Reshaping a nanobody against a DUF1844 protein

The target is a DUF1844 domain-containing protein from a Planctomycetota bacterium. Its site is largely helical, with neighbouring loops, and mixes hydrophobic, polar and charged side chains. The binder is a 121-residue nanobody, numbered sequentially rather than by an antibody scheme. All structures and outcomes here are model predictions, plausible but untested by experiment.

Target sequence: MACILPTLLHRASKGVIMSDASSALPEANFLTFCSGLCTQALMQLGEVPFPDSGQRQENLPFARYTIDILCILREKTQGNLTQEERSYLDAAIEDLQTRMAQKQS

Starting nanobody: QVQLVESGGGLVQAGGSLRLSCAASGFTVRLFPMHWYRQAPGKEREWVAAIEFGGRRTHYADSVKGRFTISRDNAKNTVYLQMNSLKPEDTAVYYCNVEFDLPNGGSLNYWGQGTQVTVSS

The two are predicted to dock like this:
Amino acid sequence: MACILPTLLHRASKGVIMSDASSALPEANFLTFCSGLCTQALMQLGEVPFPDSGQRQENLPFARYTIDILCILREKTQGNLTQEERSYLDAAIEDLQTRMAQKQS
Amino acid sequence: QVQLVESGGGLVQAGGSLRLSCAASGFTVRLFPMHWYRQAPGKEREWVAAIEFGGRRTHYADSVKGRFTISRDNAKNTVYLQMNSLKPEDTAVYYCNVEFDLPNGGSLNYWGQGTQVTVSS
């Protein structure tokens, strides 16, 4: 069974993308999910402010957990990713691991 | 901390060209969707262009297709908007935007301060 990928472009912001207010809901999208985990790790690293407070807050044990989940996803999906998906995961994990190392030094 | 700083705006005659830059810090631009928006006086902010993360897919508003090109320089952590064949209707403040996806399907948007583009006839 093939991966389910959205056939429509996901709306990029609160505004309209691709034209006015296309109503198609995004389907499950592996890249967008990984991007969301990347955001979560950045928030836990204190780089991106939390939406509720608008403030940055470090929680390195939680950041490590989120990065570990991304590494597990990369391992569990080995051989089943598009080049784009694989490239994204590699870049995201490298970026987050670098940032984590800087926080722990 | 997340920061977006636009530059490259200015006054240009119709038919001319400008290149806008958006220097980002606090995140790596290739990992997130990046956008350009613009707002003319008295009008609502409108979307202009997007570059998707994970690839090189780009998207444009109908009003700018064929004239504007969004691009990314990962080494400089910078996004560009090349604007050609400029028209007076392109006069606006241009804003850079990053969209952080959340695992629950929501998103967070952060904006630069904007750069003024004025196209005279």

Mutations are always in the binder, and each candidate is compared with the parent sequence, the best design so far.

1. Problem: Phe27 in CDR1 grazes target Leu42 and Arg99, while Glu52 in CDR2 rests against target Leu9. Do Phe27Leu and Glu52Gln improve the fit? Solution: No, predicted binding worsens, and the parent stays. Leu27 only brushes target Arg99, and Gln52 has no stable partner. The binder shifts and sheds packing elsewhere, which may outweigh its new contacts.

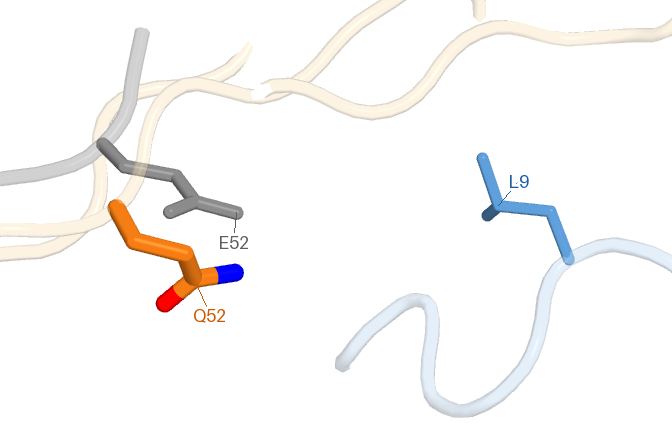
Glu52Gln beside target Leu9, with the old side chain gray, the new one orange and target residues blue. Only one of the repeated predictions is pictured each time, with dashes for its possible hydrogen bonds; some don't hold up in repeat predictions, and the text doesn't count them.

2. Problem: Arg30 in CDR1 skims target Ala91, and Phe53 in CDR2 lies against target Leu31, Ser35 and Tyr88. Do Arg30Phe and Phe53Leu help or harm? Solution: They help predicted binding, and both carry forward. Phe30 settles against target Tyr88 and Ala91, while Leu53 keeps target Leu31 and Tyr88. Hydrophobic cover around that tyrosine may explain the pair's gain.

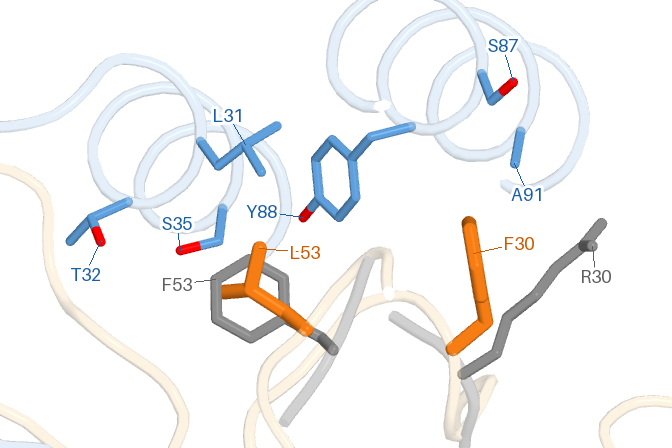
Arg30Phe and Phe53Leu with target Leu31, Ser35, Tyr88 and Ala91.

3. Problem: Pro33 in CDR1 has no steady partner. Asp101 in CDR3 forms a salt bridge with target Arg11, touches target Thr32, and hydrogen-bonds to target Ser35 and Thr39. Is the Pro33Asn, Asp101Asn variant the better binder? Solution: Yes, it is predicted better and becomes the parent. Asn101 keeps the hydrogen bonds without the salt bridge, and Asn33 finds no partner. The binder shifts, bringing its Trp111 against target Ile17, but the contacts offer no clear explanation.

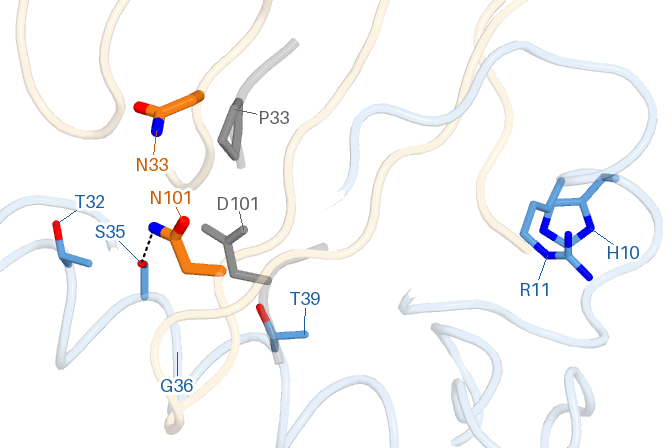
Pro33Asn and Asp101Asn with target Arg11, Thr32, Ser35 and Thr39.

4. Problem: In CDR1, Gly26 lightly touches target Glu47 and Arg99, and Phe27 grazes the same arginine. Do Gly26Gln and Phe27Glu reduce affinity? Solution: Yes, predicted affinity falls sharply, so both are dropped. Gln26 gains a backbone hydrogen bond to target Arg99, but Glu27 meets target Asp95. Like charges may repel there, and losing the glycine and aromatic ring could disturb the loop.

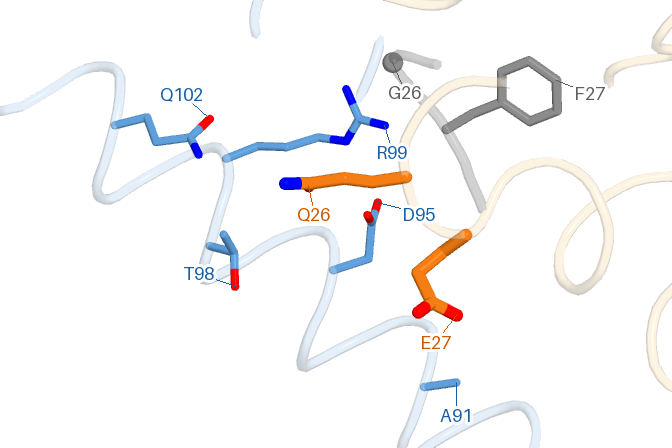
Gly26Gln and Phe27Glu near target Asp95 and Arg99, with the old binder overlaid on the new pose.

5. Problem: Leu53 contacts target Leu31 and Tyr88, while Asn109 in CDR3 brushes target Val16 and Met18. Are Leu53Pro and Asn109His a gain or a loss? Solution: A predicted loss, leaving the parent unchanged. Pro53 keeps only target Tyr88, and His109 remains peripheral. Proline's short ring probably covers the hydrophobic patch less well.

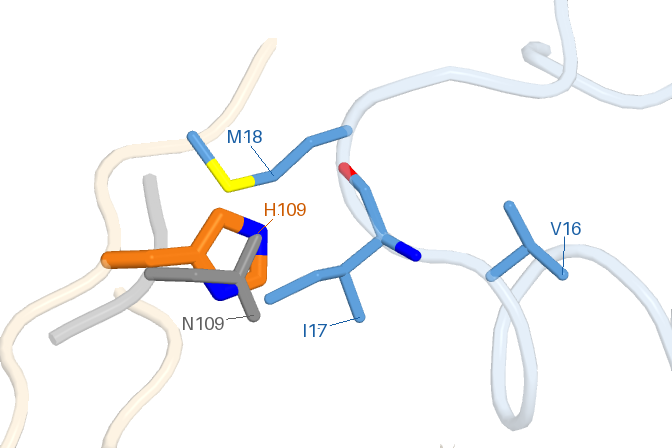
Asn109His beside target Val16, Ile17 and Met18.

6. Problem: Phe30 leans on target Tyr88 and Ala91, and Asn101 hydrogen-bonds to target Ser35 and Thr39. Do the reversions Phe30Arg and Asn101Asp improve complementarity? Solution: No, modelled binding is about the same, and the parent stands. Arg30 hydrogen-bonds to target Ser87 and contacts target Ala91, while Asp101 preserves the bonds Asn101 makes. Both positions may accept either chemistry, unless the effects cancel.

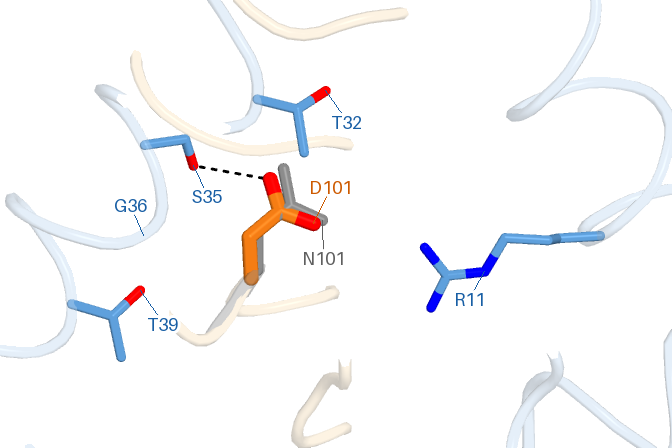
Asn101Asp with target Arg11, Thr32, Ser35 and Thr39.

7. Problem: Gly55 in CDR2 skims target Glu84, and Pro103 in CDR3 sits against target Gly36 and Gln40. Do Gly55Ser and Pro103Leu help or harm? Solution: They help, by prediction, and both are kept. Ser55 stays marginal, but Leu103 reaches target Phe33, Gly36 and Leu37, a patch that plausibly suits a longer hydrophobic side chain. The binder also shifts, letting its Gln1 and Val2 form backbone hydrogen bonds with target Glu47.

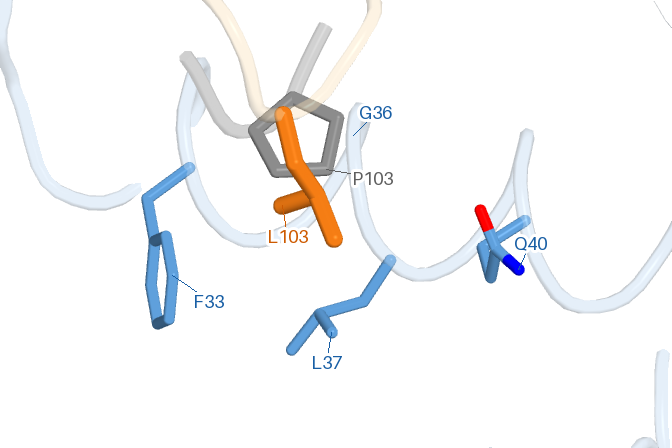
Pro103Leu with target Phe33, Gly36, Leu37 and Gln40.

8. Problem: Phe32 in CDR1 presses against target Cys38 and Leu42, while Asn104 in CDR3 grazes target Leu25. Does the Phe32Ala, Asn104Phe variant bind better? Solution: No, it is predicted worse and is discarded. Ala32 loses both partners, probably for lack of reach, and Phe104 adds no real packing. The binder moves, breaking its bonds to target Glu47.

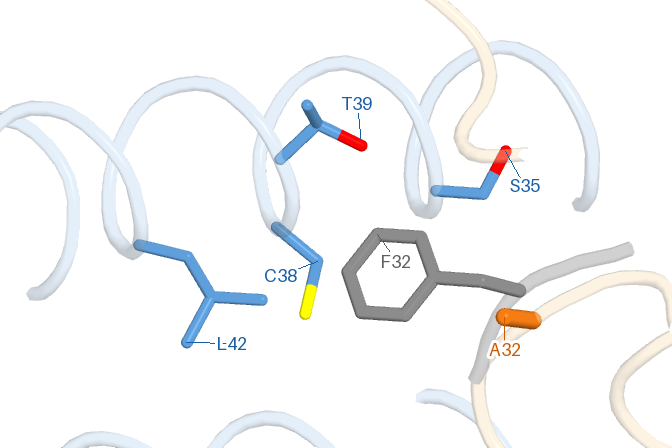
Phe32Ala near target Cys38 and Leu42.

9. Problem: In CDR3, Phe100 contacts target Thr39 and Val48, and Leu108 contacts target Pro51. Do Phe100Met and Leu108Ile reduce affinity? Solution: No, computed affinity seems steady, and the parent remains. Met100 keeps target Val48 and Ile108 keeps target Pro51, suggesting that this loop accepts different hydrophobic shapes. The bonds to target Glu47 vanish here too, so they may be dispensable.

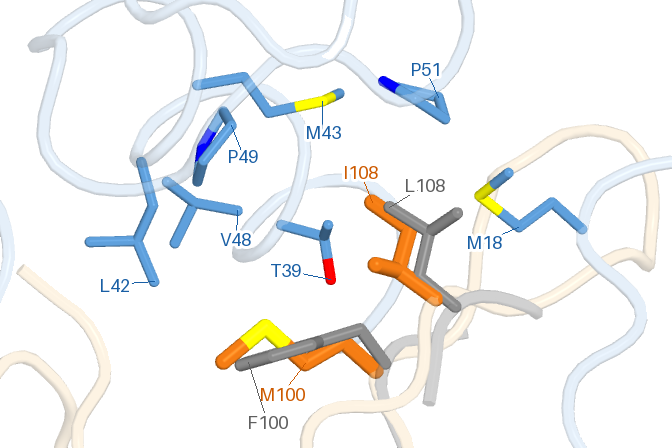
Phe100Met and Leu108Ile with target Thr39, Val48 and Pro51.

10. Problem: Asn101 hydrogen-bonds to target Ser35 and Thr39, while Gly105 in CDR3 lies loosely by target Arg11 and Ala24 to Pro26. Are Asn101His and Gly105Asp a gain or a loss? Solution: Seemingly a loss in predicted binding, so neither is kept. His101 touches target Pro26 and Thr32 but gives up the bond to target Ser35. Asp105 puts a charge against target Leu25. Either could be costly.

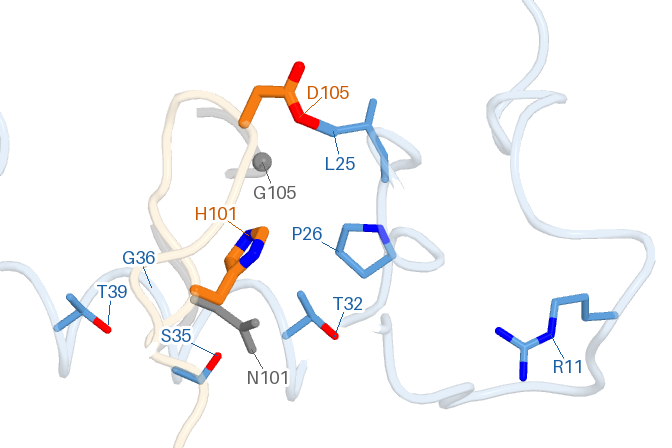
Asn101His and Gly105Asp with target Leu25, Pro26, Thr32 and Ser35.

11. Problem: Glu52 now lacks a stable partner, and Gly105 still only skims the target. Do Glu52Leu and Gly105Met improve the fit? Solution: No, modelled binding worsens, and the parent holds. Leu52 finds target Ile4, but Met105 makes no lasting contact. In the shifted pose, binder Leu103 loses target Leu37, perhaps because CDR3 needs the glycine's flexibility.

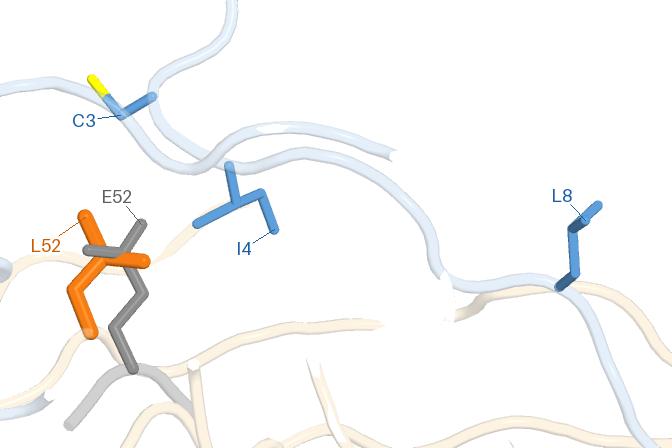
Glu52Leu beside target Cys3, Ile4 and Leu8.

12. Problem: Phe32 covers target Cys38 and Leu42, while Leu102 in CDR3 brushes target Arg11, Gly36, Thr39 and Met43. Do Phe32Ile and Leu102Pro help or harm? Solution: They greatly harm predicted binding and are rejected. Pro102 meets target Thr39, Met43 and Pro51, but Ile32, like alanine, loses its partners as the binder shifts. Hydrophobicity alone seems insufficient at position 32, and proline may also strain CDR3.

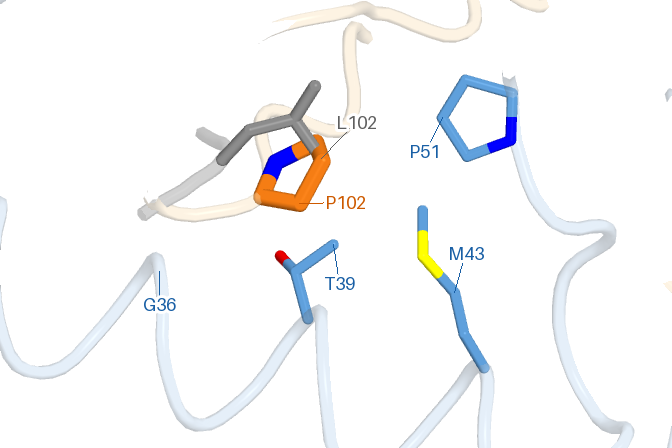
Leu102Pro with target Gly36, Thr39, Met43 and Pro51.

13. Problem: Leu53 contacts target Leu31 and Tyr88, and Glu99 in CDR3 forms a salt bridge with target Arg11. Is the Leu53Ile, Glu99Ser variant the stronger binder? Solution: No, it is predicted weaker, and the parent stays. Ile53 retains both partners, whereas Ser99 has none. The missing charge pair is the likelier cause, although the pose also moves.

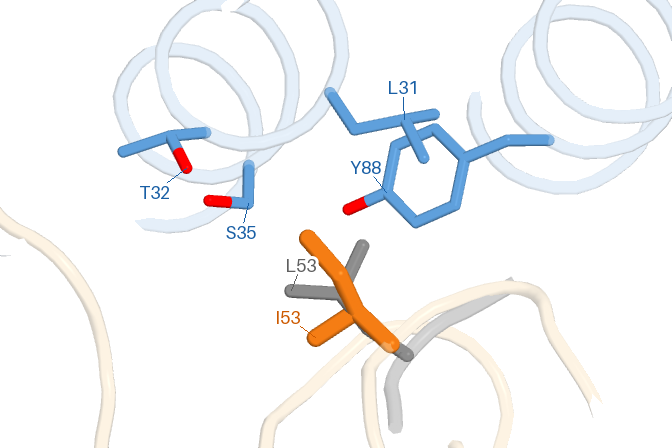
Leu53Ile with target Leu31, Thr32, Ser35 and Tyr88.

14. Problem: Binder Leu31 in CDR1 nestles among target Tyr88, Ala91, Ala92 and Asp95, with a backbone hydrogen bond to the tyrosine. Gly54 in CDR2 grazes target Glu84 and Tyr88. Do Leu31Gln and Gly54His reduce affinity? Solution: Yes, predicted affinity drops steeply, and neither carries forward. Both new side chains hydrogen-bond to this helix, but the binder shifts and its Phe30 loses target Tyr88 and Ala91. Polar contacts seem a poor trade for hydrophobic packing here.

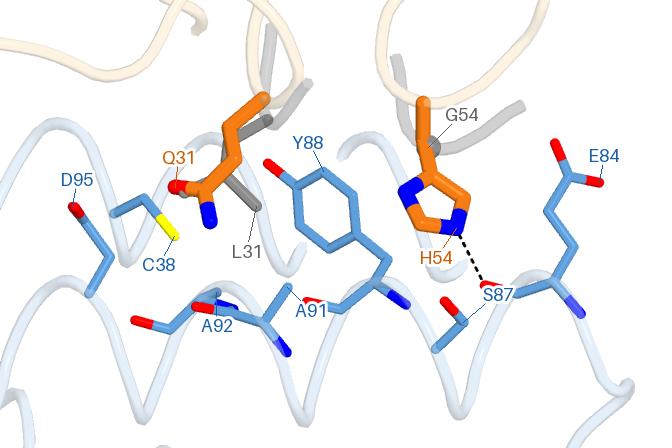
Leu31Gln and Gly54His with target Glu84, Ser87, Tyr88, Ala91 and Ala92.

15. Problem: Asn33 skims target Leu8, and Leu108 rests on target Pro51. Are Asn33Tyr and Leu108Lys a gain or a loss? Solution: A predicted loss, so the parent remains. Tyr33 reaches target Arg11, but Lys108 holds no steady contact in the shifted pose. A charged side chain probably suits the proline less well than leucine or isoleucine.

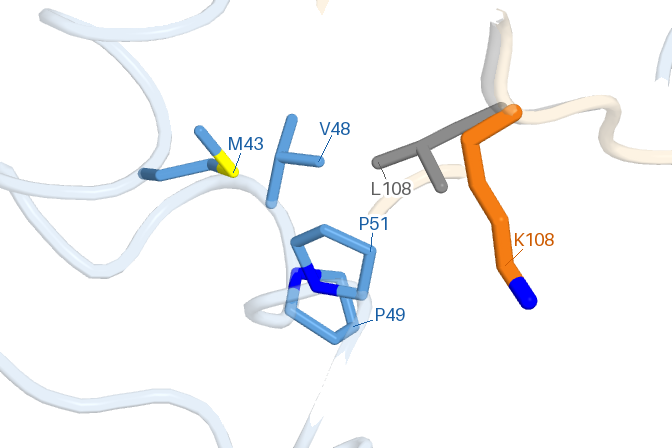
Leu108Lys near target Met43, Val48, Pro49 and Pro51.

16. Problem: Thr28 in CDR1 hydrogen-bonds to target Asp95, and Arg57 in CDR2 forms a salt bridge with target Glu84. Do Thr28Leu and Arg57Ser improve complementarity? Solution: No, predicted binding is essentially unchanged, and the parent is retained. Leu28 lies against target Asp95, while Ser57 has no stable partner. Neither lost polar interaction appears essential.

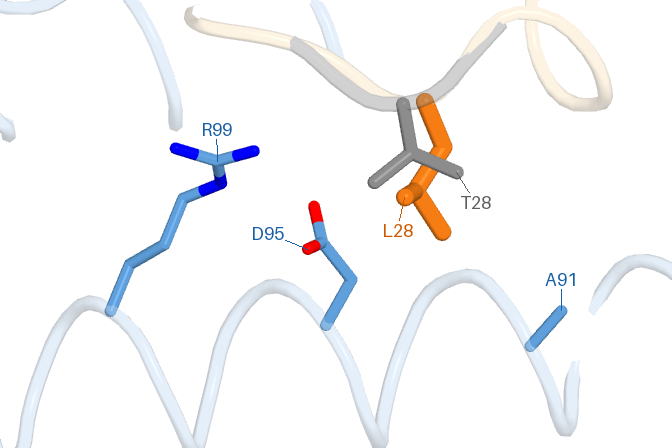
Thr28Leu with target Ala91, Asp95 and Arg99.

The best design is candidate 7, carrying Arg30Phe, Pro33Asn, Phe53Leu, Gly55Ser, Asp101Asn and Pro103Leu. It is predicted to bind far better than the starting nanobody, with a confidently modelled interface.

Final nanobody: QVQLVESGGGLVQAGGSLRLSCAASGFTVFLFNMHWYRQAPGKEREWVAAIELGSRRTHYADSVKGRFTISRDNAKNTVYLQMNSLKPEDTAVYYCNVEFNLLNGGSLNYWGQGTQVTVSS

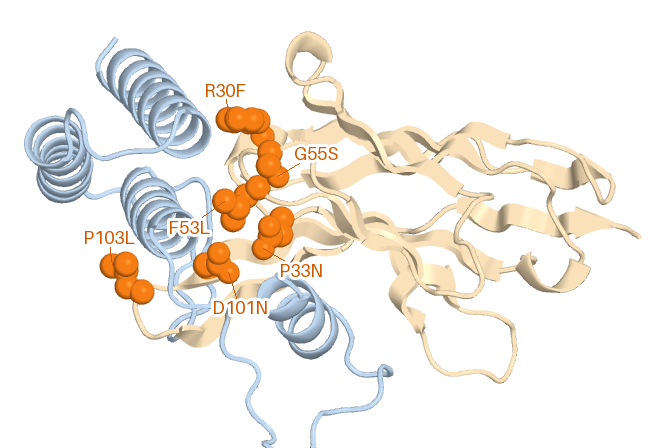
The final complex, with the target pale blue, the binder pale orange and mutated side chains as orange spheres.

What does this target want? Mutations come in pairs, so individual roles remain inferences, but the predictions favor hydrophobic cover. That means binder leucines at 31 and 53 around target Tyr88, with Phe30 a possible partner, and binder Phe32 against target Cys38 and Leu42. In CDR3, they favor Leu103 against target Phe33 and Leu37, and hydrophobic residues at 100 and 108 facing target Val48 and Pro51.

Among polar contacts, the predictions favor binder Glu99 paired with target Arg11, and asparagine or aspartate at binder position 101 to bond with target Ser35. They disfavor shrinking binder Phe32, placing an acid beside target Asp95, introducing proline at binder positions 53 or 102, and replacing binder glycines 26, 54 or 105. Above all, they favor preserving existing hydrophobic packing over exchanging it for extra hydrogen bonds.